Researcher: How does an antibody grip a surface where greasy methionine and leucine sit among polar side chains and exposed backbone? The target is a heavy-metal-associated domain-containing protein from Pseudoflavonifractor.

Target: MDSQHAYFSIANLNGTRGAAQIMQQLNTTPGVLSVQVSIRRQQVAVQYDASGIQQPQIRQKLSDMGYQSSTALSF

Starting heavy (HC) and light (LC) variable domains: VH: QVQLQQSGPGLVKPSQTLSLTCGISGDSIDFGNARWNWLRQSPSRGLEWLGRTFPRYPGGNDYAVSMKSRITINPDTSRNQFSLQLNSVTPEDTAVYYCARVNVGLVDDIVEGIDVWGRGTLVTVSS VL: QSVLTQPPSASGTPGQRVTISCSGSSSNIDAAFVNWYQQVPGKPPKLLIYYNDERPSGVSDRFSGSKSGTSASLAISGLQSEDEADYYCEALTTPTFNYVFGGGTKLTVL

Backbone model:
């Protein structure tokens, strides 16, 4: 396992319900270990196994949920 | 309903290895819908998270930064259980140890928190 | 020292409202959802509040949570003798993704 983390800025997060959906969809994605969402910051923090998933695939999952994203340097 | 059954010795000598096992009933350890955790509680330090295992990802364990050098959590999918080993114990490791579940896969019932707890096992580290 | 700071004790009389504070930082409370646990003596903790302010099924609406910046609060209205317990706040940290807890608050019902 090659544990890494990444931060993504997103737009139009739909409150607590939207955050919970992001957490559930990402947490059930192979290679994703842990997820946190900040509604106030409009950001998603993801811990992942880099041998199983990469950042572009995580961003594609966000896009599939309807969220445009960009990589952030800090959460 | 999901239940967790803990077993293991309640007395361990200093410098030895603490070993506990948590059996799971009403759920399967290798579903991707949950994370399986160990915690402990002592009067001096309160509640401490020790680590978790991700049975779908071989070698995929996540440990508290303070515990990484001494801790191992092992899933056993054939027995639907997971274990804790803590090496080189001292009296500071005396605590009630809990196994616990976080369920992350259910939309309407999911909590990002510890929703099922074992009954706890008091482990005393003493000569 | 606990990572999250709670008052070690709180008290109230039956029927009143009590609040319990939880103070953290930008890497935990401000960045993550806050959970609360109730622990009655002799039992394991019980999840009381999740996602800052949601209640699991079976938890009374007398319990409510809130979060602002790096602080969170648990409120108990209509205080009852069975509310006498220890209460813990918890959050996930970044970037380590460790669960961290407050030191606990012993609530006494006078």
């Amino acid at each position: 396992m090659d544990s890494q983390h990444a931060y993504f800025s997103i737009a139009n997060l739909n409150g607590t319900r939207g955050a919970a959906q992001i957490m559930q969809q990402l947490n059930t994605t192979p290679g994703v270990l842990s997820v946190q969402v900040s509604i106030r910051r409009q950001q998603v923090a993801v811990q992942y196994d880099a041998s199983g998933i990469q950042q572009p695939q995580i961003r594609q999952k966000l896009s599939d949920m309807g969220y445009q994203s960009s990589t952030a340097l800090s959460f | 309903q999901v239940q967790l059954q803990q077993s293991g010795p309640g007395l361990v000598k200093p410098s030895q290895t603490l070993s506990l096992t948590c059996g799971i009933s009403g759920d399967s350890i290798d579903f991707g819908n949950a994370r399986w955790n160990w915690l402990r509680q002592s009067p001096s330090r309160g509640l401490e998270w020790l680590g978790r295992t991700f049975p779908r990802y071989p070698g995929g364990n996540d440990y508290a930064v303070s515990m990484k050098s001494r801790i191992t959590i092992n899933p056993d999918t054939s027995r639907n259980q997971f274990s804790l080993q803590l090496n080189s114990v001292t009296p500071e490791d005396t605590a009630v140890y809990y196994c616990a579940r976080v369920n992350v896969g259910l939309v309407d019932d999911i909590v990002e928190g510890i929703d099922v707890w074992g009954r706890g096992t008091l482990v005393t580290v003493s000569s | 020292q606990s990572v999250l700071t709670q008052p070690p004790s709180a008290s109230g009389t039956p029927g009143q409202r009590v609040t319990i504070s939880c103070s953290g930082s930008s890497s935990n409370i401000d960045a993550a959802f806050v959970n609360w646990y109730q622990q009655v003596p002799g039992k394991p903790p019980k999840l009381l509040i999740y996602y800052n302010d949601e209640r699991p099924s079976g938890v009374s609406d007398r319990f409510s949570g809130s979060k602002s910046g790096t602080s969170a609060s648990l409120a108990i209205s209509g205080l009852q003798s069975e509310d006498e317990a220890d209460y813990y706040c918890e959050a996930l940290t970044t970037p380590t993704f460790n669960y961290v807890f407050g030191g606990g608050t012993k609530l006494t019902v006078l």

Modeller: Every structure and change in binding here is predicted, not measured. Numbering is sequential along each chain, and residues without HC or LC belong to the target.

Researcher: Take HC asparagine 61 to aspartate, HC leucine 106 to glutamate and LC phenylalanine 97 to tryptophan.

Modeller: The first two graze Met1 and Gln24; LC Phe97 covers strand residues Ser34, Val35 and Ala45 through Gln47. The predicted effect is strongly negative, with no reliable pose. The larger ring may not fit, or the new charges may interfere.

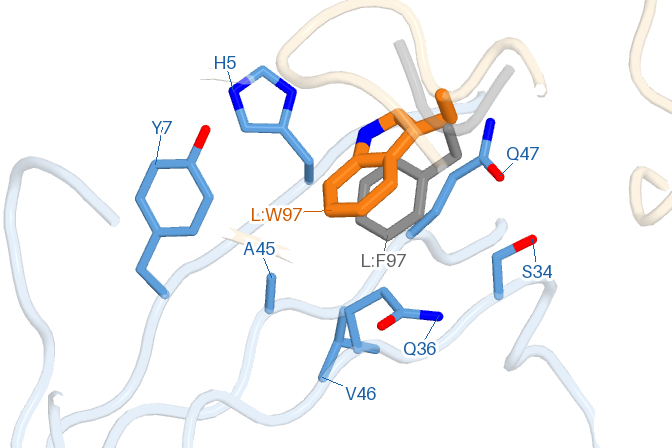
LC phenylalanine 97 to tryptophan, overlaid on the earlier pose near Ser34 and Gln47, with old side chain gray, new orange and target blue. Each close-up shows one of several predicted models, with close polar atoms joined by dashes; some don't hold up in repeat predictions, and the text doesn't count them.

Researcher: What about HC glycine 105 to glutamate, LC alanine 31 to serine and LC leucine 92 to asparagine?

Modeller: The originals brush Thr28, contact Phe75 and lie against Gln36, respectively. This mutant is computed to be highly unfavorable. Its placement is uncertain; making nonpolar contacts polar may be costly.

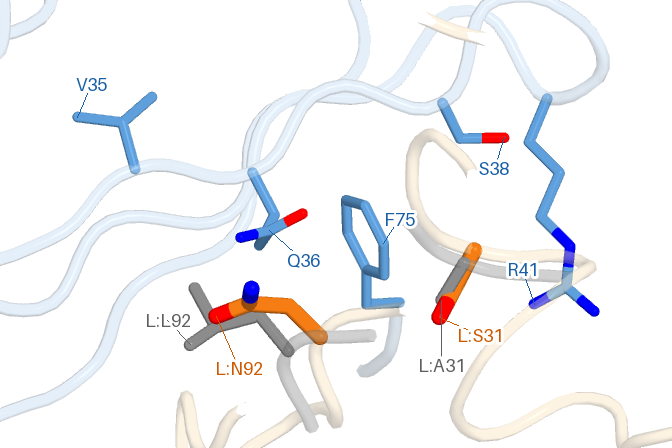
LC alanine 31 to serine and leucine 92 to asparagine, near Gln36 and Phe75.

Researcher: And HC arginine 56 to lysine, HC valine 107 to isoleucine and LC asparagine 98 to threonine?

Modeller: Only HC Val107 reaches the target, skimming Gln24. The swaps are predicted to impair binding. No replacement makes lasting contact, leaving the decline unexplained.

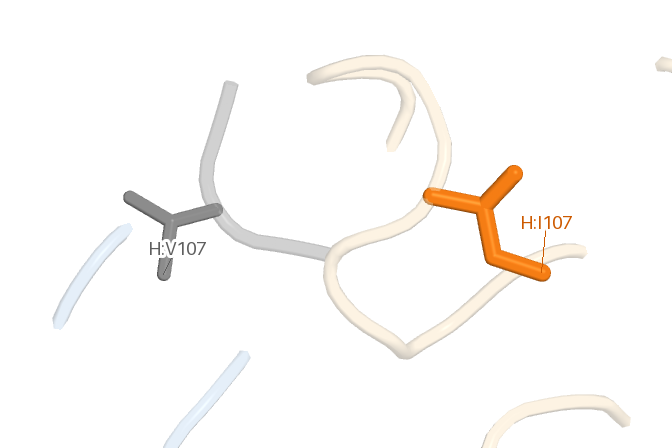
HC valine 107 to isoleucine, overlaid on the new pose, with no target residue nearby.

Researcher: Consider HC tyrosine 57 to serine with LC alanine 31 to isoleucine.

Modeller: The tyrosine lies on Pro30 and Gly31, hydrogen-bonding to the latter's backbone; the alanine meets Phe75. The predicted effect is neutral. Serine loses contact while isoleucine adds Arg41, perhaps compensating.

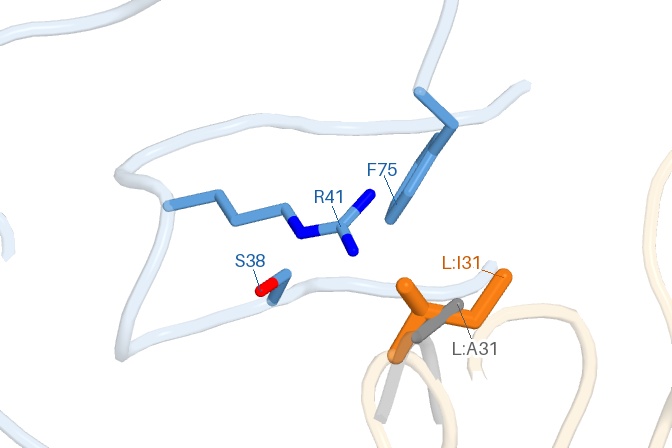
LC alanine 31 to isoleucine, beside Arg41 and Phe75.

Researcher: How about HC arginine 35 to leucine, HC valine 104 to alanine and LC tyrosine 51 to proline?

Modeller: The arginine bonds to the Asn27 and Leu33 backbone, the valine touches Asn27, and the tyrosine covers helix residues Thr16, Ala20 and Met23. These swaps are predicted to impair binding severely. No dependable pose emerges, plausibly because hydrogen bonds and packing disappear together.

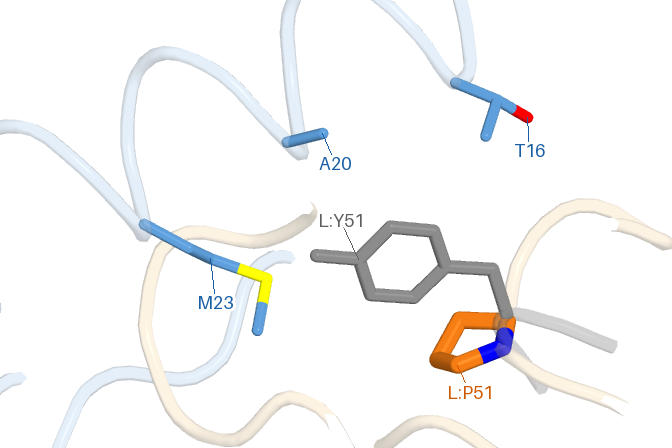
LC tyrosine 51 to proline, overlaid on the earlier pose near Thr16, Ala20 and Met23.

Researcher: Take HC phenylalanine 54 to tyrosine, HC valine 104 to glutamine and HC leucine 106 to threonine.

Modeller: These rest on Leu33, rest on Asn27 and graze Gln24, respectively. The predicted effect is negative. The binder shifts: tyrosine adds Met1, but glutamine and threonine merely skim Val35 and Val37. The more polar loop may seat poorly.

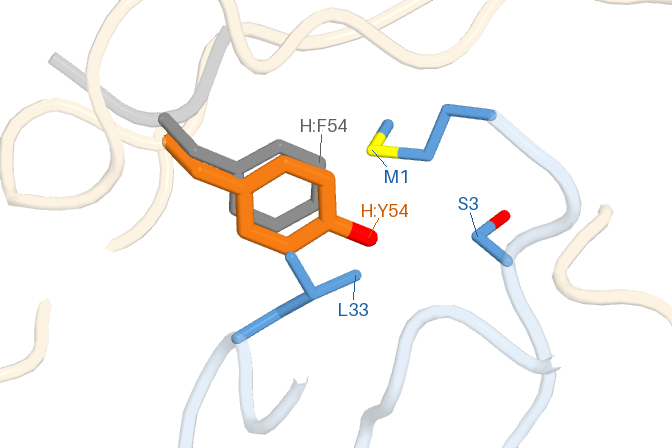
HC phenylalanine 54 to tyrosine, overlaid on the new pose near Met1 and Leu33.

Researcher: What of HC arginine 35 to lysine, HC valine 107 to lysine and LC phenylalanine 33 to leucine?

Modeller: The arginine bonds to backbone and the valine brushes Gln24; the phenylalanine contacts Ala19, Met23, Ile39 and the Gln36 backbone. This mutant is predicted to improve binding and becomes the best design so far. HC Lys35 bonds to Asn27 and the Leu33 backbone, HC Lys107 has no stable partner, and LC Leu33 keeps Met23 and Ile39. Leucine may fit that greasy patch better, though no swap is isolated.

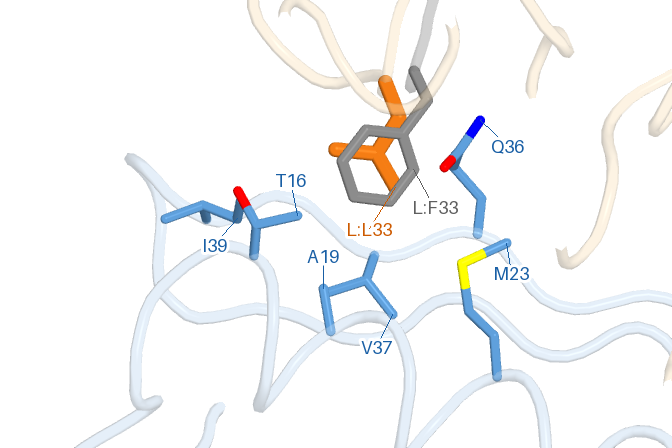
LC phenylalanine 33 to leucine, among Ala19, Met23 and Ile39.

Researcher: From there, HC phenylalanine 54 to leucine and LC tyrosine 51 to phenylalanine?

Modeller: The phenylalanine now only grazes Asn27 and Val32; the tyrosine covers Thr16, Ala20 and Met23. The pair is computed to be favorable and is kept. LC Phe51 preserves those contacts, while HC Leu54 settles against Leu33, a hydrophobic match that may explain the gain.

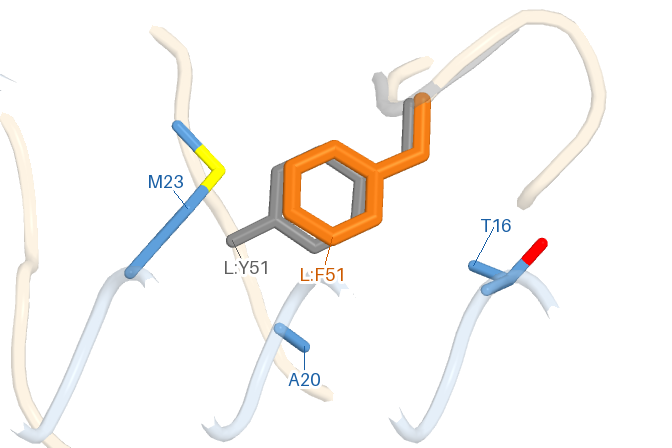
LC tyrosine 51 to phenylalanine, against Thr16, Ala20 and Met23.

Researcher: Then HC asparagine 61 to valine, LC phenylalanine 51 to tyrosine and LC glutamate 54 to tyrosine?

Modeller: The asparagine skims Met1, the phenylalanine covers the helix, and the glutamate brushes Thr16. The predicted effect is positive, so all three carry forward. Valine still just skims Met1. LC Tyr51 holds Ala20 and Met23, and LC Tyr54 takes Thr16 and Ala20. Small helix side chains probably leave room for a second flat ring.

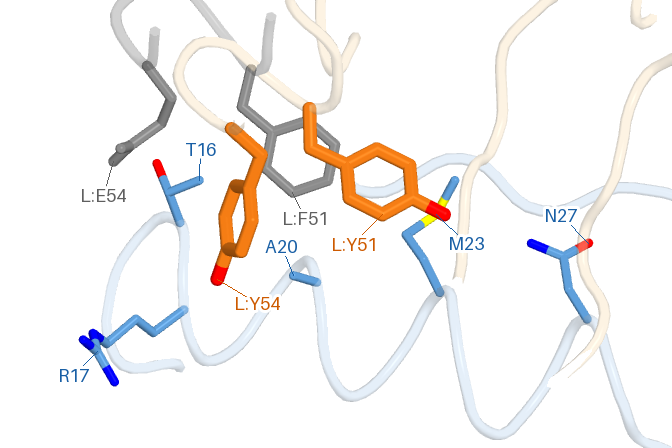
LC phenylalanine 51 to tyrosine and glutamate 54 to tyrosine, along Thr16, Ala20 and Met23.

Researcher: And LC tyrosine 51 to phenylalanine with LC leucine 92 to glutamate?

Modeller: The tyrosine contacts Ala20 and Met23; the leucine's backbone bonds to Gln36. Predicted binding is essentially unchanged, so neither is kept. Phenylalanine retains both contacts, suggesting the hydroxyl is dispensable, and glutamate packs and bonds with Gln36.

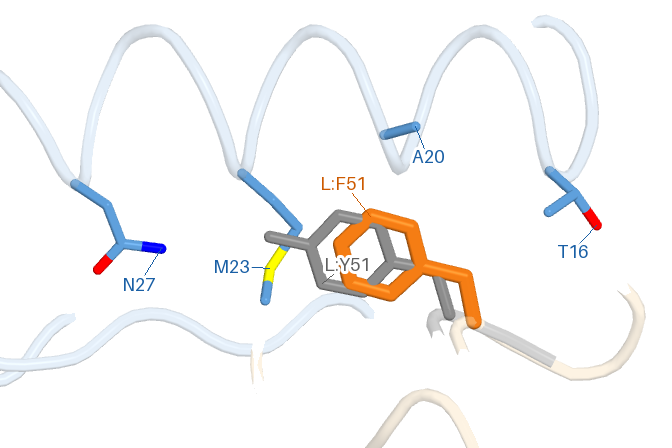
LC tyrosine 51 to phenylalanine, beside Ala20 and Met23.

Researcher: Consider HC tyrosine 57 to serine, HC glycine 59 to alanine and HC glycine 60 to arginine.

Modeller: The tyrosine now spans Met1, Gly31, Leu33 and Asp49; both glycines graze Met1. The mutant is computed to be unfavorable. Serine and alanine lose contact, although arginine reaches Met1 and Leu33 and forms a salt bridge with Asp49. Since serine was tolerated in another combination, lost glycine flexibility may contribute.

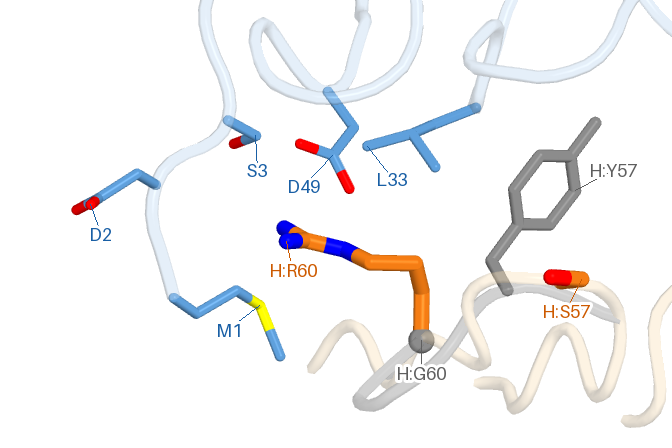
HC tyrosine 57 to serine and glycine 60 to arginine, overlaid on the new pose near Met1, Leu33 and Asp49.

Researcher: What about HC proline 58 to alanine, LC alanine 31 to proline and LC leucine 33 to isoleucine?

Modeller: The proline shares a backbone hydrogen bond with Met1, the alanine touches Phe75, and the leucine contacts Ala19, Met23 and Ile39. The predicted effect is negative. LC Pro31 adds Arg41, but the Met1 bond goes, and isoleucine trades Ala19 and Ile39 for Gln36 packing. Its earlier branching may suit this patch poorly.

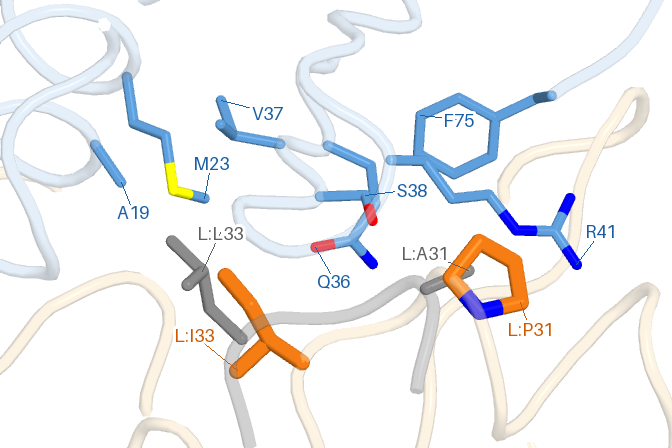
LC leucine 33 to isoleucine and alanine 31 to proline, near Met23, Gln36 and Phe75.

Researcher: Take HC leucine 106 to phenylalanine, LC tyrosine 51 to glutamine and LC aspartate 53 to asparagine.

Modeller: The leucine rests on Thr28, the tyrosine on Ala20 and Met23, and the aspartate skims Thr16. Together the swaps are predicted to impair binding. Phenylalanine only grazes Gln24 and Thr28, asparagine loses contact, and glutamine reaches just Thr16. Uncovering Ala20 and Met23 is a likely cost.

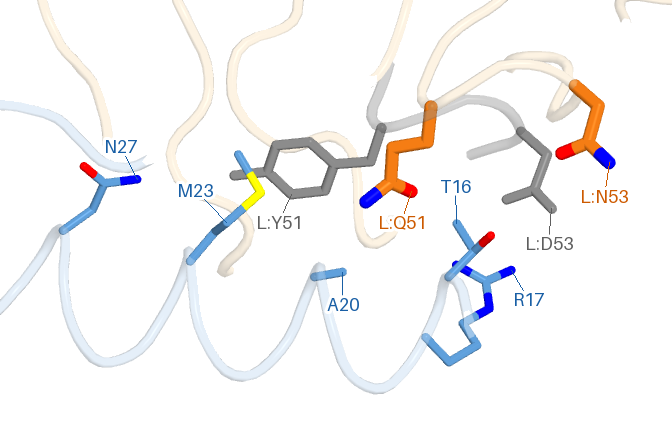
LC tyrosine 51 to glutamine and aspartate 53 to asparagine, near Thr16, Ala20 and Met23.

Researcher: How about HC leucine 106 to serine, LC alanine 32 to serine and LC aspartate 53 to proline?

Modeller: The originals touch Thr28, touch Gln36 and brush Thr16. The computed effect is neutral, and none is retained. HC Ser106 bonds to Gln24 through its backbone and proline meets Thr16, perhaps offsetting LC Ser32's looser contact with Gln36.

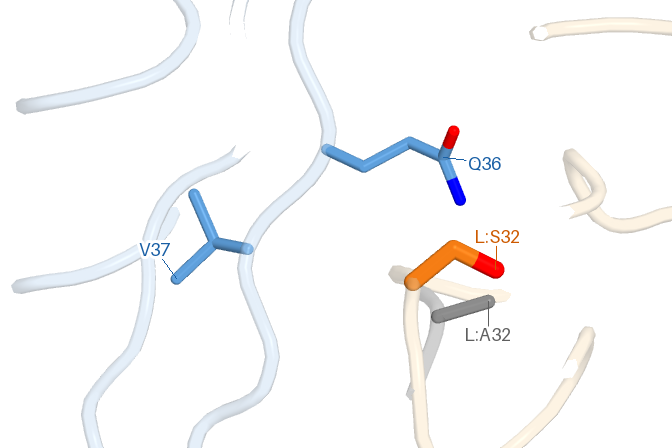
LC alanine 32 to serine, beside Gln36 and Val37.

Researcher: And HC arginine 52 to threonine with LC alanine 32 to tyrosine?

Modeller: The arginine hydrogen-bonds to Ser34 and Gln47; the alanine sits against Gln36. The pair is computed to be very unfavorable, leaving no credible pose. Threonine is probably too short for those bonds, and tyrosine may crowd the strand.

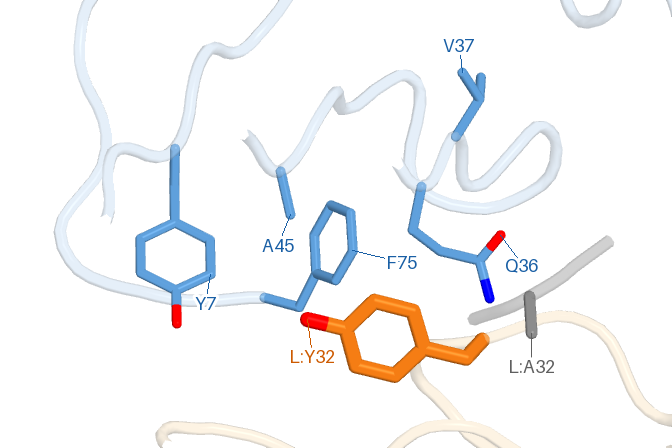
LC alanine 32 to tyrosine, near Gln36 and Val37.

Researcher: What of HC valine 104 to leucine, LC tyrosine 51 to asparagine and LC phenylalanine 97 to glutamine?

Modeller: The valine meets Asn27, the tyrosine covers the helix, and the phenylalanine spans His5, Ser34 and Ala45 through Gln47. The predicted effect is sharply negative. The binder cannot be placed reliably, possibly because two broad rings become polar amides.

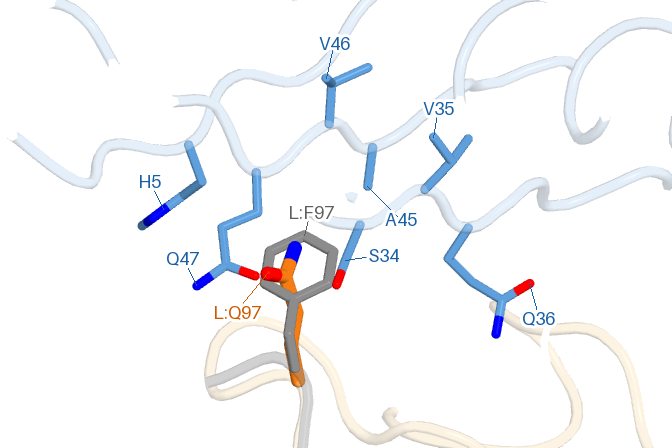
LC glutamine replacing phenylalanine 97, overlaid on the earlier pose near His5, Ala45 and Gln47.

Researcher: Which design is best overall?

Modeller: The one carrying HC Lys35, HC Leu54, HC Val61, HC Lys107, LC Leu33 and LC Tyr54, with LC Tyr51 restored. It is predicted to bind far better than the start, in a confidently modelled pose.

Final sequences: VH: QVQLQQSGPGLVKPSQTLSLTCGISGDSIDFGNAKWNWLRQSPSRGLEWLGRTLPRYPGGVDYAVSMKSRITINPDTSRNQFSLQLNSVTPEDTAVYYCARVNVGLKDDIVEGIDVWGRGTLVTVSS VL: QSVLTQPPSASGTPGQRVTISCSGSSSNIDAALVNWYQQVPGKPPKLLIYYNDYRPSGVSDRFSGSKSGTSASLAISGLQSEDEADYYCEALTTPTFNYVFGGGTKLTVL

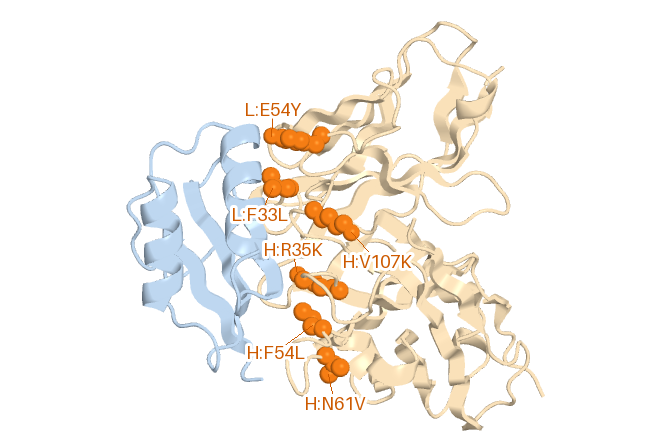
The final complex, target pale blue and binder pale orange, with side chains differing from the start as orange spheres.

Researcher: What does this target want?

Modeller: The predictions favor rings at LC 51 and LC 54 over Thr16, Ala20 and Met23, and phenylalanine at LC 97 across the strands. They favor leucine at LC 33 against Met23 and Ile39, and at HC 54 against Leu33. Long hydrogen-bond donors at HC 35 and HC 52 serve the Leu33 backbone, Ser34 and Gln47, while LC Asp30 pairs with Arg40.

They disfavor removing the rings at LC 51 or LC 97, enlarging LC 32 or LC 97 substantially, shortening those donors to leucine or threonine, and replacing HC Val104. Because swaps come in groups, each preference remains an inference.